Notes on a minibinder for the target "Required for excision 1-B domain containing"

The surface to be covered here is built mostly from helices, and its chemistry is mixed. Leucine, isoleucine, valine and phenylalanine side chains offer greasy ground, but glutamate, lysine and arginine stand among them, with tyrosines and histidines along the edges. A binder must bury the greasy parts without stranding a charge or crowding a spot that has little room. The target is Required for excision 1-B domain containing, from Euteleostomi, and the sequence used may be one domain of it.

Target sequence: MSSPDVKSLVRRFYVLQAERVEAYKLFEEGHEAYLRTGPHYDFGHYRQLVHEITKAFCAISNEILEVKERLHRDFDRPDLSEHIEKLQRREKQKLELTAKLQLAKQSVQDHPDDEGCHEKVREIKQDIIKNKEALSEILQDFKYDSEEPE

The binder is a minibinder of 83 residues, with a loop at its start followed by three helices. Helix 2 runs through the middle of the interface, with helices 1 and 3 also touching the target.

Starting binder: DFEFFFLDDDDDEDINEVFEEAFEELEEAENANGGTKETLLEALFKYLLIAAFNFIFGGKSSSGLSSSEALRRLRRYFKKKMQ

This is the structural model for those sequences.
């Protein structure tokens, strides 16, 4: 296999981002399935799902970091590398908010008449929307800088 | 109140070791028979957030899995168990 160039690293980055999106979809679907087992929640299967999702996120993150480091080190593109660094901080926040949302959703299911639980879900969803807007802006900047005319 | 723990300067731990520690905490909570669903979920999310820490600092994973192989395993697990 020939050595990667900037365009192949950028392509690899987008493949990795698509894999991350799929991992989040599977995580959400697995959590929804877990909630449907209530009130006798099947925690054993959900625990194993979390284990598998964590391995996927780590593998994806490690490869994204490799792309980030190579863009800076091997191709002198600290601009693209910096965008990926900002992305990774916002992706960490996305995972934190996802975990908080899953906890809050179970609290709503366990206490359906507690308006405080419902308000907490709404607040976390607003935070997720703001984080998604920040992610979108970072991805737009990355796309623009990576597509400079030749 | 659920507070996320952040690793100290020893953040280089192998992700498998971090998982083993969280898994042991989960087993202890389950065996104590006093573990609430909140306690078990918090332990799981501690593990998940240690992995999220890897998003920024690039943990030195010893798993050896490519992202595509890890994702294939996840798809297989989901199709088999969580459908």
């Amino acid at each position: 296999m020939s050595s990667p160039d900037v365009k192949s690293l950028v392509r690899r980055f987008y493949v990795l981002q698509a894999e991350r999106v799929e991992a989040y979809k599977l995580f959400e679907e697995g959590h929804e399935a877990y909630l449907r087992t209530g009130p006798h929640y099947d925690f054993g299967h959900y625990r194993q799902l979390v284990h598998e999702i964590t391995k996927a996120f780590c593998a994806i993150s490690n490869e994204i970091l490799e792309v980030k480091e190579r863009l800076h080190r091997d191709f002198d593109r600290p601009d693209l590398s910096e965008h990926i660094e900002k992305l990774q901080r916002r992706e960490k926040q996305k995972l934190e908010l996802t975990a908080k949302l899953q906890l809050a959703k179970q609290s709503v299911q366990d206490h359906p008449d507690d308006e405080g639980c419902h308000e907490k879900v709404r607040e976390i969803k607003q935070d997720i929307i703001k984080n998604k807007e920040a992610l979108s802006e970072i991805l737009q900047d990355f796309k623009y800088d990576s597509e400079e005319p030749e | 109140d659920f507070e996320f723990f952040f690793l100290d300067d020893d953040d280089d731990e192998d992700i498998n070791e971090v998982f083993e520690e969280a898994f042991e905490e989960l087993e202890e909570a389950e065996n104590a028979n006093g573990g609430t669903k909140e306690t078990l979920l918090e332990a799981l999310f501690k593990y998940l957030l240690i992995a999220a820490f890897n998003f920024i600092f690039g943990g030195k994973s010893s798993s050896g899995l490519s992202s595509s192989e890890a994702l294939r395993r996840l798809r297989r697990y989901f199709k088999k168990k969580m459908q």

All structures and binding effects in these notes were computed, and none was measured. Each round was compared with the reference, meaning the best design so far.

Round 1 made one edit to the starting design, Phe23Tyr on helix 1. Predicted binding was unchanged, and the starting design stayed as the reference. Phe23 had lain against the target's Arg47, and Tyr23 did the same. The likely reason for the tie is that the aromatic ring was kept while the added hydroxyl found no partner on the target. Nearby, the binder's Phe19 lost its contact with target His51.

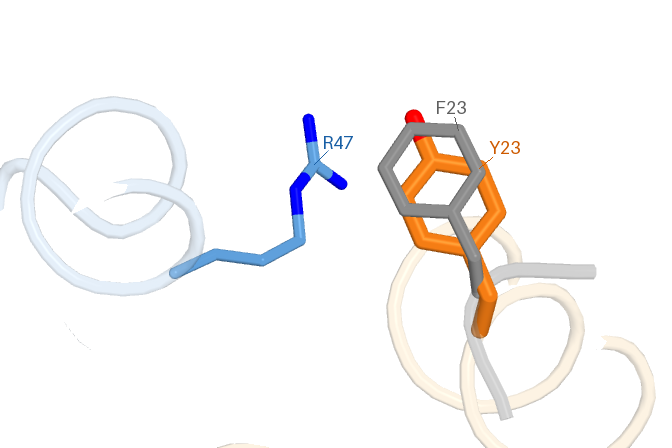
Close-up of Phe23Tyr, with the old side chain gray, the new one orange and the target's Arg47 blue. Here and below, any dashes link polar atoms that lie close in one sampled model; some don't hold up in repeat predictions, and the text doesn't count them.

Round 2 combined Ala51Gly/Leu74Ala/Phe78Tyr, the first on helix 2 and the others on helix 3. The design ranked far better and became the reference. Leu74 had touched Ala23, Leu26, Glu52 and Ile53 of the target, and the smaller Ala74 kept only Glu52 and Ile53. Tyr78 held the old contacts of Phe78 with Leu26 and Glu29 and added Gly30 and Leu49. Position 51 only grazed Thr54 and Cys58 either way. Elsewhere, the binder's Glu27 now formed a salt bridge with Arg47. A tyrosine, part greasy and part polar, plausibly suits a spot between a leucine and a glutamate, but the three edits came together and their shares cannot be separated.

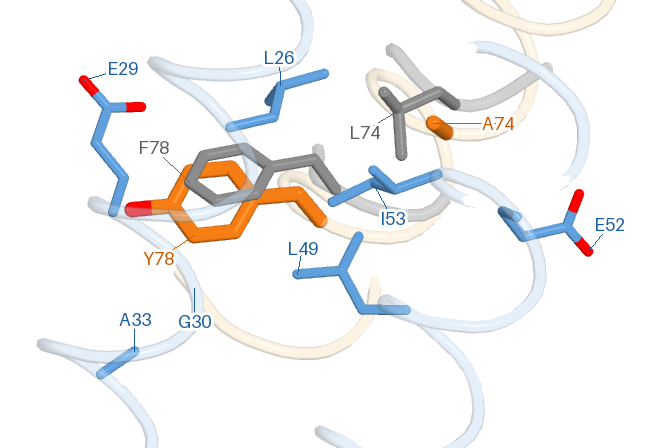
Close-up of Leu74Ala and Phe78Tyr, with target residues Leu26, Glu29, Gly30, Ala33, Leu49, Glu52 and Ile53.

Round 3 tried Glu27Leu/Lys37Pro/Ser62Ile on the round 2 design. It scored above the reference and replaced it. Leu27, on helix 1, gave up the salt bridge with target Arg47 and made no lasting contact of its own. At the start of helix 2, Lys37 had only brushed the target, while Pro37 settled against Tyr41 and Gln106. In the loop before helix 3, Ser62 had touched nothing, and Ile62 reached Thr54, Lys55 and Cys58. The new nonpolar contacts may have outweighed the lost salt bridge, though no single edit can be given the credit.

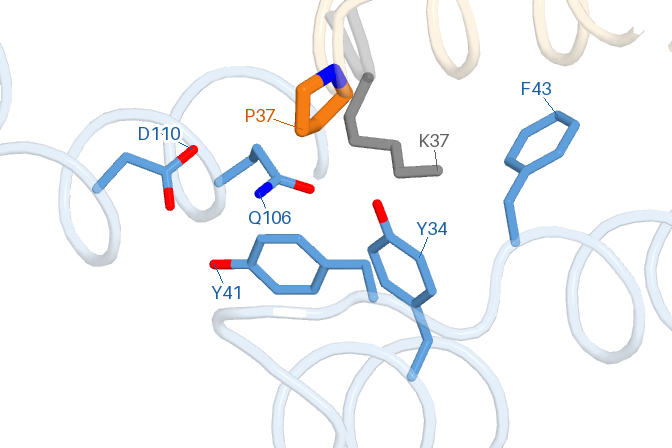
Close-up of Lys37Pro, with target residues Tyr34, Tyr41, Phe43, Gln106 and Asp110.

Round 4 brought in Phe4Tyr/Leu65Met/Ser67Leu. This version ranked worse, so the round 3 design remained the reference. Ser67, at the start of helix 3, had hydrogen-bonded through its side chain to the target's Glu19 and Glu63, and through its backbone to Glu63. Leu67 still touched Glu19, Ala59 and Ile60, but all those hydrogen bonds were gone. The binder's Met65 gained a contact with Lys55, and position 4 touched nothing before or after. A leucine cannot replace a serine's side-chain hydrogen bonds to glutamates, which probably contributed to the drop, although the other edits may have played a part.

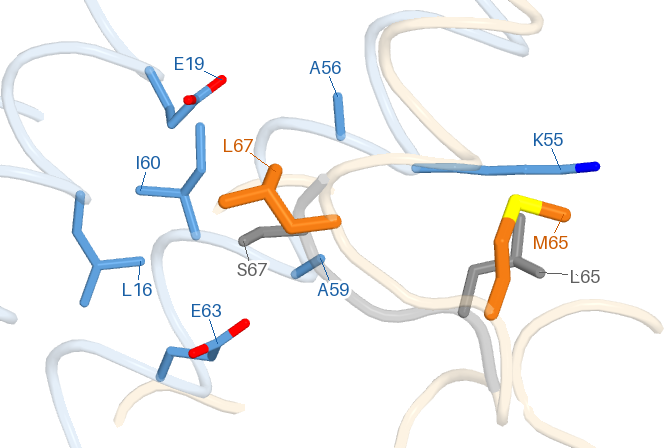
Close-up of Ser67Leu and Leu65Met, with target residues Leu16, Glu19, Lys55, Ala56, Ala59, Ile60 and Glu63.

Round 5 tested Phe45Trp alone, in the middle of helix 2. Computed binding went down, and the reference was kept. Phe45 had sat among five target residues: Phe27, Tyr46, Ala99, Gln102 and Leu103. Trp45 held on to Ala99 only. The binder's Glu42 also lost its contact with Leu103. With nothing else changed, the inference is that the bulkier tryptophan did not fit the space that the phenylalanine had filled.

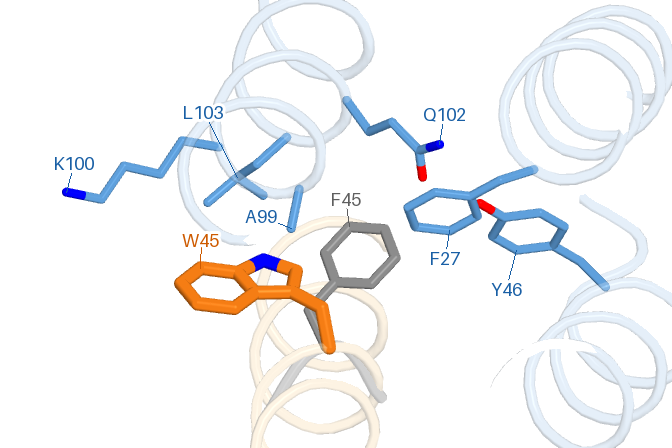
Close-up of Phe45Trp, with target residues Phe27, Tyr46, Ala99, Lys100, Gln102 and Leu103.

Round 6 changed the end of helix 3 with Met82Phe. The two designs ranked about level, and the reference did not change. Met82 had touched Gly30, Ala33, His45, Tyr46 and Leu49 on the target, and Phe82 kept all of these but Tyr46. The binder's Tyr78 picked up a hydrogen bond to Glu29. Both side chains are large and greasy, which probably explains why one could stand in for the other.

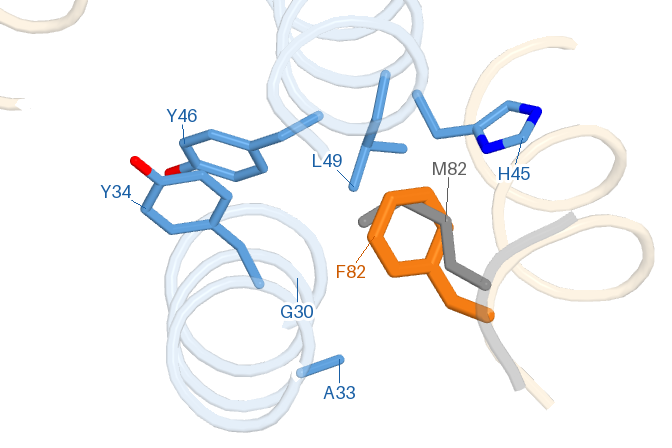
Close-up of Met82Phe, with target residues Gly30, Ala33, Tyr34, His45, Tyr46 and Leu49.

Round 7 joined Leu26Met/Glu42Met/Leu48Tyr, one edit on helix 1 and two on helix 2. The result scored far below the reference, which stayed in place. Leu48 had been buried among Phe27, Val50, Thr54, Phe57 and Leu95 of the target. Tyr48 instead lay against His51 and Thr54, with a hydrogen bond to His51. Met26 lost the contacts of Leu26 with Phe43 and Arg47, while Met42 still reached Leu103 as Glu42 had. One new hydrogen bond probably could not make up for so much lost greasy contact, but the blame cannot be divided among the edits.

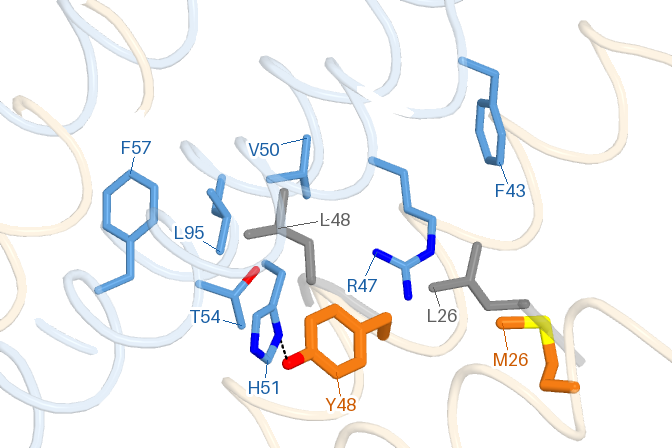
Close-up of Leu48Tyr and Leu26Met, with target residues Phe43, Arg47, Val50, His51, Thr54, Phe57 and Leu95.

Round 8 carried Phe4Glu/Leu26Val/Phe53Ser. Predicted binding was much the same, and the reference held. Phe53, late in helix 2, had covered Glu91, Lys92 and Leu95 of the target, and Ser53 touched none of them. Val26 kept both contacts of Leu26, with Phe43 and Arg47. Position 4 was again free of the target. The backbone hydrogen bond to Ser61 moved from the binder's Ala52 to its Asn54 and Phe55. The loss at position 53 had no visible cost here, perhaps because that side chain lay partly over charged residues, though another edit could have masked a cost.

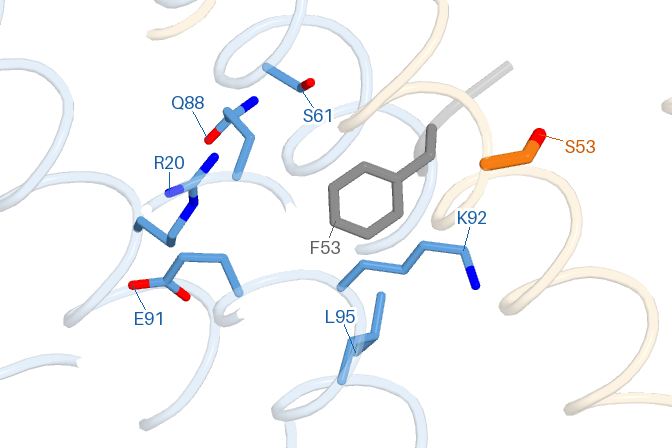
Close-up of Phe53Ser, with target residues Arg20, Ser61, Gln88, Glu91, Lys92 and Leu95.

Round 9 went back to position 74 on helix 3 with Ala74Trp. The design ranked far worse, and the reference was retained. On contacts alone this is surprising. Trp74 kept Glu52 and Ile53, added Leu26, Gly30 and Leu49, and made a side-chain hydrogen bond to the backbone of Leu49. Some distant contacts fell away, including that of the binder's Pro37 with Gln106. The contact list does not explain the size of the drop; crowding by a very large side chain where an alanine had been is a reasonable guess.

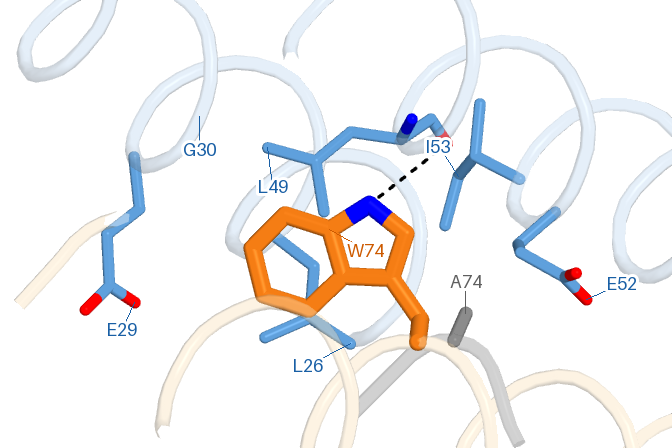
Close-up of Ala74Trp, with target residues Leu26, Glu29, Gly30, Leu49, Glu52 and Ile53.

Round 10 put together Phe4Leu/Leu44Gln/Leu65Phe. Computed binding went down by a large margin, and the reference stood. Leu44, on helix 2, had been pressed against Phe43, Tyr46, Arg47 and Val50 of the target, whereas Gln44 merely grazed Phe43. The binder's Pro37 lost Tyr41 and Gln106, and its Leu40 lost Phe43. Positions 4 and 65 changed little in their contacts. A polar glutamine is poorly suited to a greasy site like this one, which makes Leu44Gln the likeliest cause, though it was not tested alone.

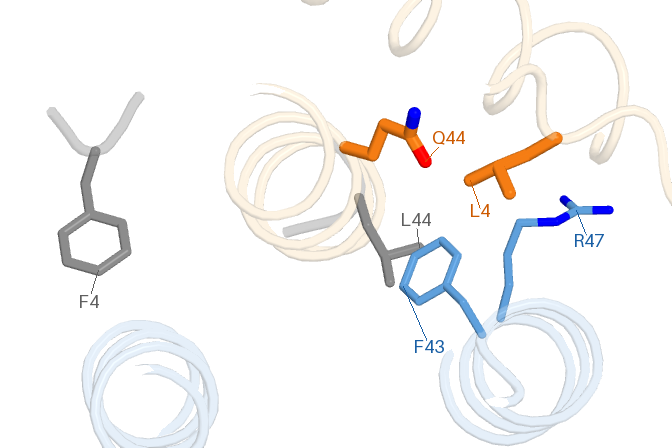
Close-up of Leu44Gln and Phe4Leu, with the old binder laid onto the new pose and target residues Phe43 and Arg47.

Round 11 was a single edit near the end of helix 2, Phe55Val. It ranked better and became the new reference. Phe55 had touched Asn62 and Leu65 of the target, while Val55 touched Ser61 and Asn62. The number of neighbours was no greater, so the contacts do not really account for the gain. A smaller greasy side chain may simply have been easier to accommodate there.

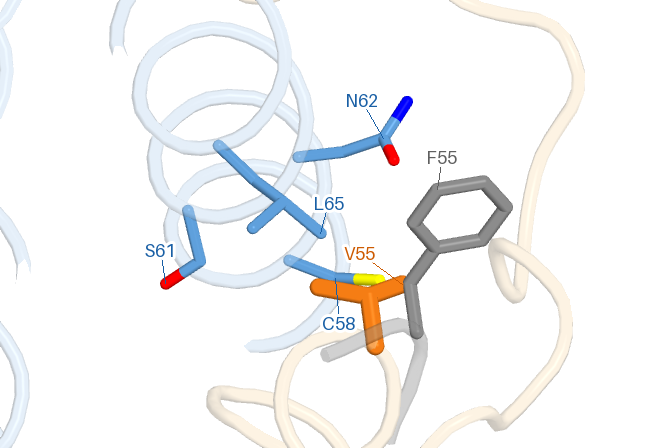
Close-up of Phe55Val, with target residues Cys58, Ser61, Asn62 and Leu65.

Round 12 applied Phe57Val/Ser68Leu/Arg75Glu to the round 11 design. The outcome was far worse, and the reference was unchanged. Arg75, on helix 3, had formed a salt bridge with the target's Glu22. Glu75 lost it and came close to another negative charge, Glu29, while lying against Leu26 and Leu49. Val57 no longer reached Lys92, whereas Leu68 gained Glu19 and Ala23. The whole binder also shifted on the target. Reversing the charge beside target glutamates is a likely contributor, but the shift and the other edits prevent a firm assignment.

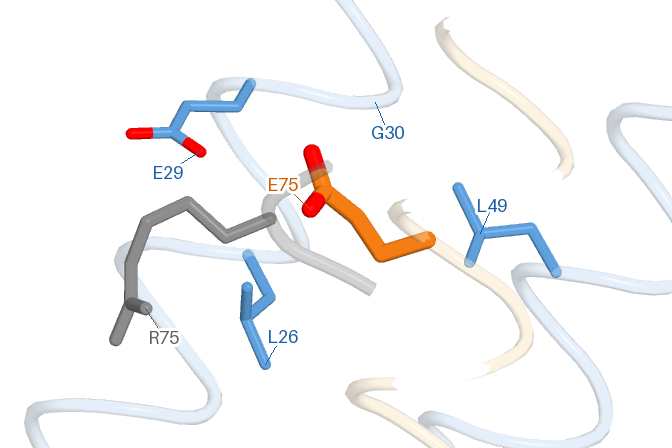
Close-up of Arg75Glu, with the old binder laid onto the new pose and target residues Leu26, Glu29, Gly30 and Leu49.

Round 13 reversed a charge on helix 2 with Glu38Lys. Predicted binding stayed level, and so did the reference. Glu38 had stood near Asp110 of the target, a pairing of like charges. Lys38 removed that clash but formed no salt bridge, only brushing Leu103 and Ser107. The tie suggests that the original repulsion was weak.

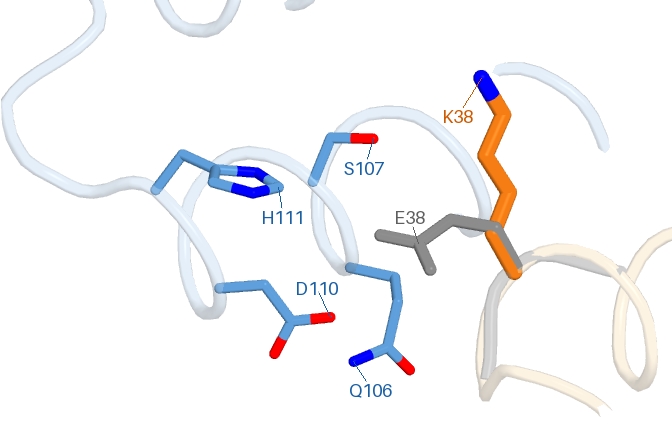
Close-up of Glu38Lys, with target residues Gln106, Ser107, Asp110 and His111.

Round 14 returned to position 45 with Phe2Leu/Phe45Asn/Leu65Arg. It scored about level with the reference, which was kept. Asn45 touched only Ala99 of the five target residues around Phe45, but its side chain hydrogen-bonded to the backbone of Ala99. Leu2 swapped Leu103 for Glu96, and Arg65 came near the like charge of Lys55. The binder's Pro37 gained a backbone hydrogen bond to Gln106. The new hydrogen bonds may have offset the lost greasy contact, but three edits at once leave this open.

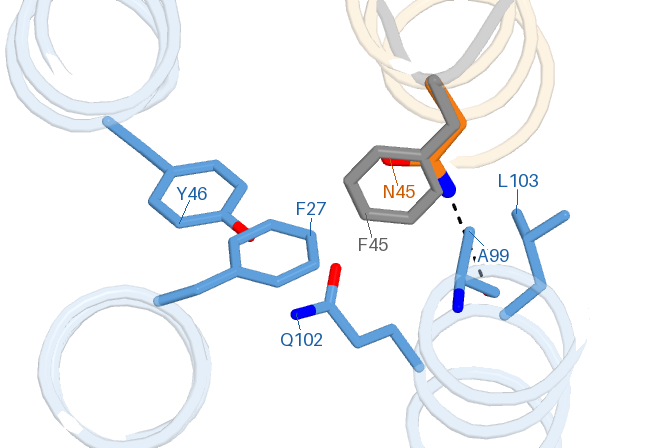
Close-up of Phe45Asn, with target residues Phe27, Tyr46, Ala99, Gln102 and Leu103.

Round 15 replaced an aromatic residue on helix 3 with Tyr77Lys. The edited design ranked worse, and the reference remained. Tyr77 had rested against His45, Gln48 and Leu49 of the target. Lys77 kept the last two and gained Glu52, without a salt bridge, but lost His45. The binder's Met82 also let go of Leu49. Since this edit stood alone, the drop belongs to it, and the lost aromatic contact with His45 is a likely reason.

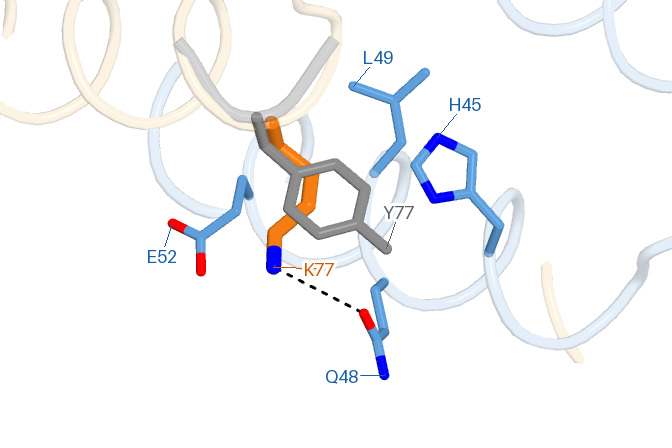
Close-up of Tyr77Lys, with target residues His45, Gln48, Leu49 and Glu52.

Round 16 grouped Phe5Ile/Phe45Tyr/Leu71Ala. Computed binding was essentially unchanged, and the reference carried on. Tyr45 kept all five contacts of Phe45 and added hydrogen bonds to Tyr46 and Gln102. On helix 3, Leu71 had covered Glu19, Glu22, Ala23 and Ala56, and Ala71 only grazed Ala56. Position 5 touched nothing in either form. The gain at 45 may have balanced the loss at 71, but the round cannot show this directly.

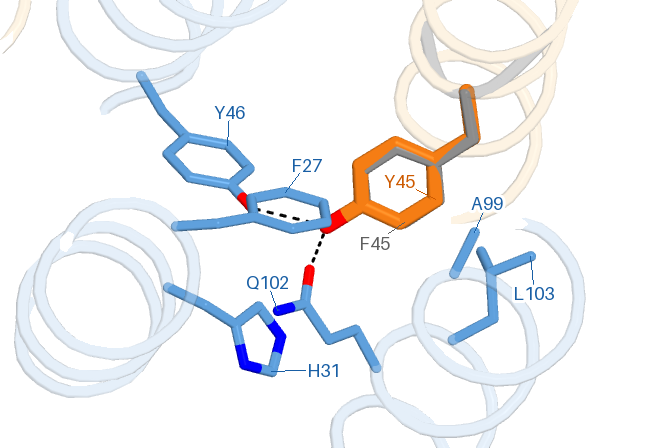
Close-up of Phe45Tyr, with target residues Phe27, His31, Tyr46, Ala99, Gln102 and Leu103.

Round 17 set three edits along helix 2, Leu40Tyr/Glu42Trp/Phe45Gln. The design ranked far worse and was not carried forward. Gln45 kept only Leu103 of the five neighbours of Phe45. Tyr40 lost the contact of Leu40 with Phe43, and Trp42 touched Leu103 just as Glu42 had. Contacts with Phe43 from the binder's Leu26 and Glu30 disappeared too. Losing greasy contact at both 40 and 45 is the probable cause, with the shares unknown.

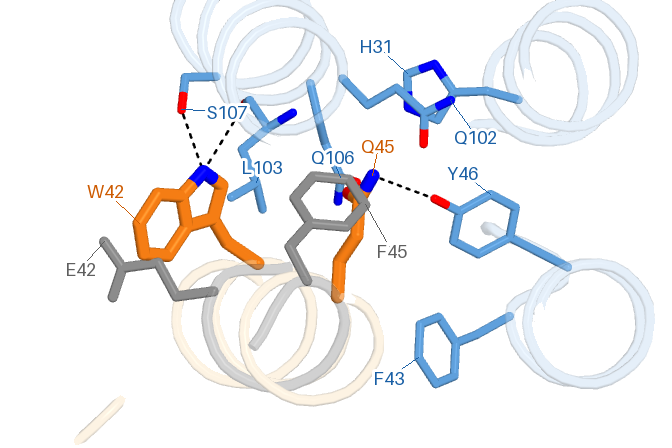
Close-up of Phe45Gln and Glu42Trp, with the old binder laid onto the new pose and target residues His31, Phe43, Tyr46, Gln102, Leu103, Gln106 and Ser107.

The best design overall was the one from round 11. It carries Glu27Leu, Lys37Pro, Ala51Gly, Phe55Val, Ser62Ile, Leu74Ala and Phe78Tyr, and it ranked far better than the starting design.

Final binder: DFEFFFLDDDDDEDINEVFEEAFEELLEAENANGGTPETLLEALFKYLLIGAFNVIFGGKSISGLSSSEALRRARRYYKKKMQ

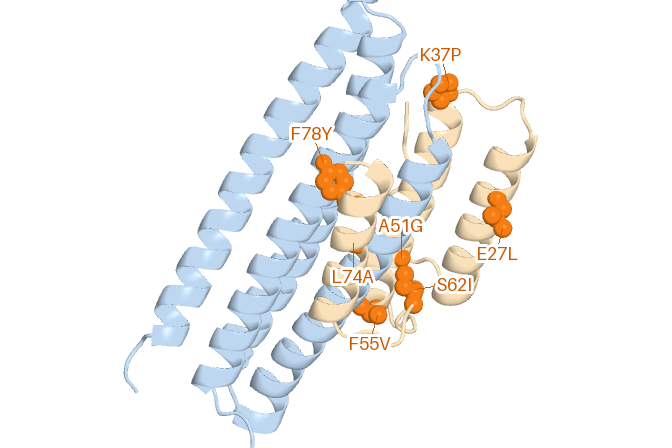
The whole final complex, with the target pale blue, the binder pale orange and the side chains that differ from the start shown as orange spheres.

Taken together, the predictions favor a greasy helix 2 at the centre of the interface. Leu44 and Leu48 serve the target's Phe43, Val50, Phe57 and Leu95, and the polar or partly polar replacements tried there came in rounds that fell far. Position 45 favors a side chain the size of phenylalanine: tryptophan alone was worse, tyrosine held level in company, and asparagine and glutamine gave mixed results in company. Position 55 favors valine over phenylalanine.

On helix 3, the predictions favor a small residue at 74, where tryptophan did great harm, and tyrosine at 77, beside His45. Tyr78, Pro37 and Ile62 arrived in rounds that improved, so they are sensible choices but not proven ones. Ser67 and Arg75 answer the target's glutamates with hydrogen bonds and a salt bridge, and are best kept until tested singly. Positions 23, 38 and 82 tolerated the single edits tried. What to avoid is a polar side chain in the greasy centre, a negative charge near Glu22 and Glu29, and bulk where the space is already filled.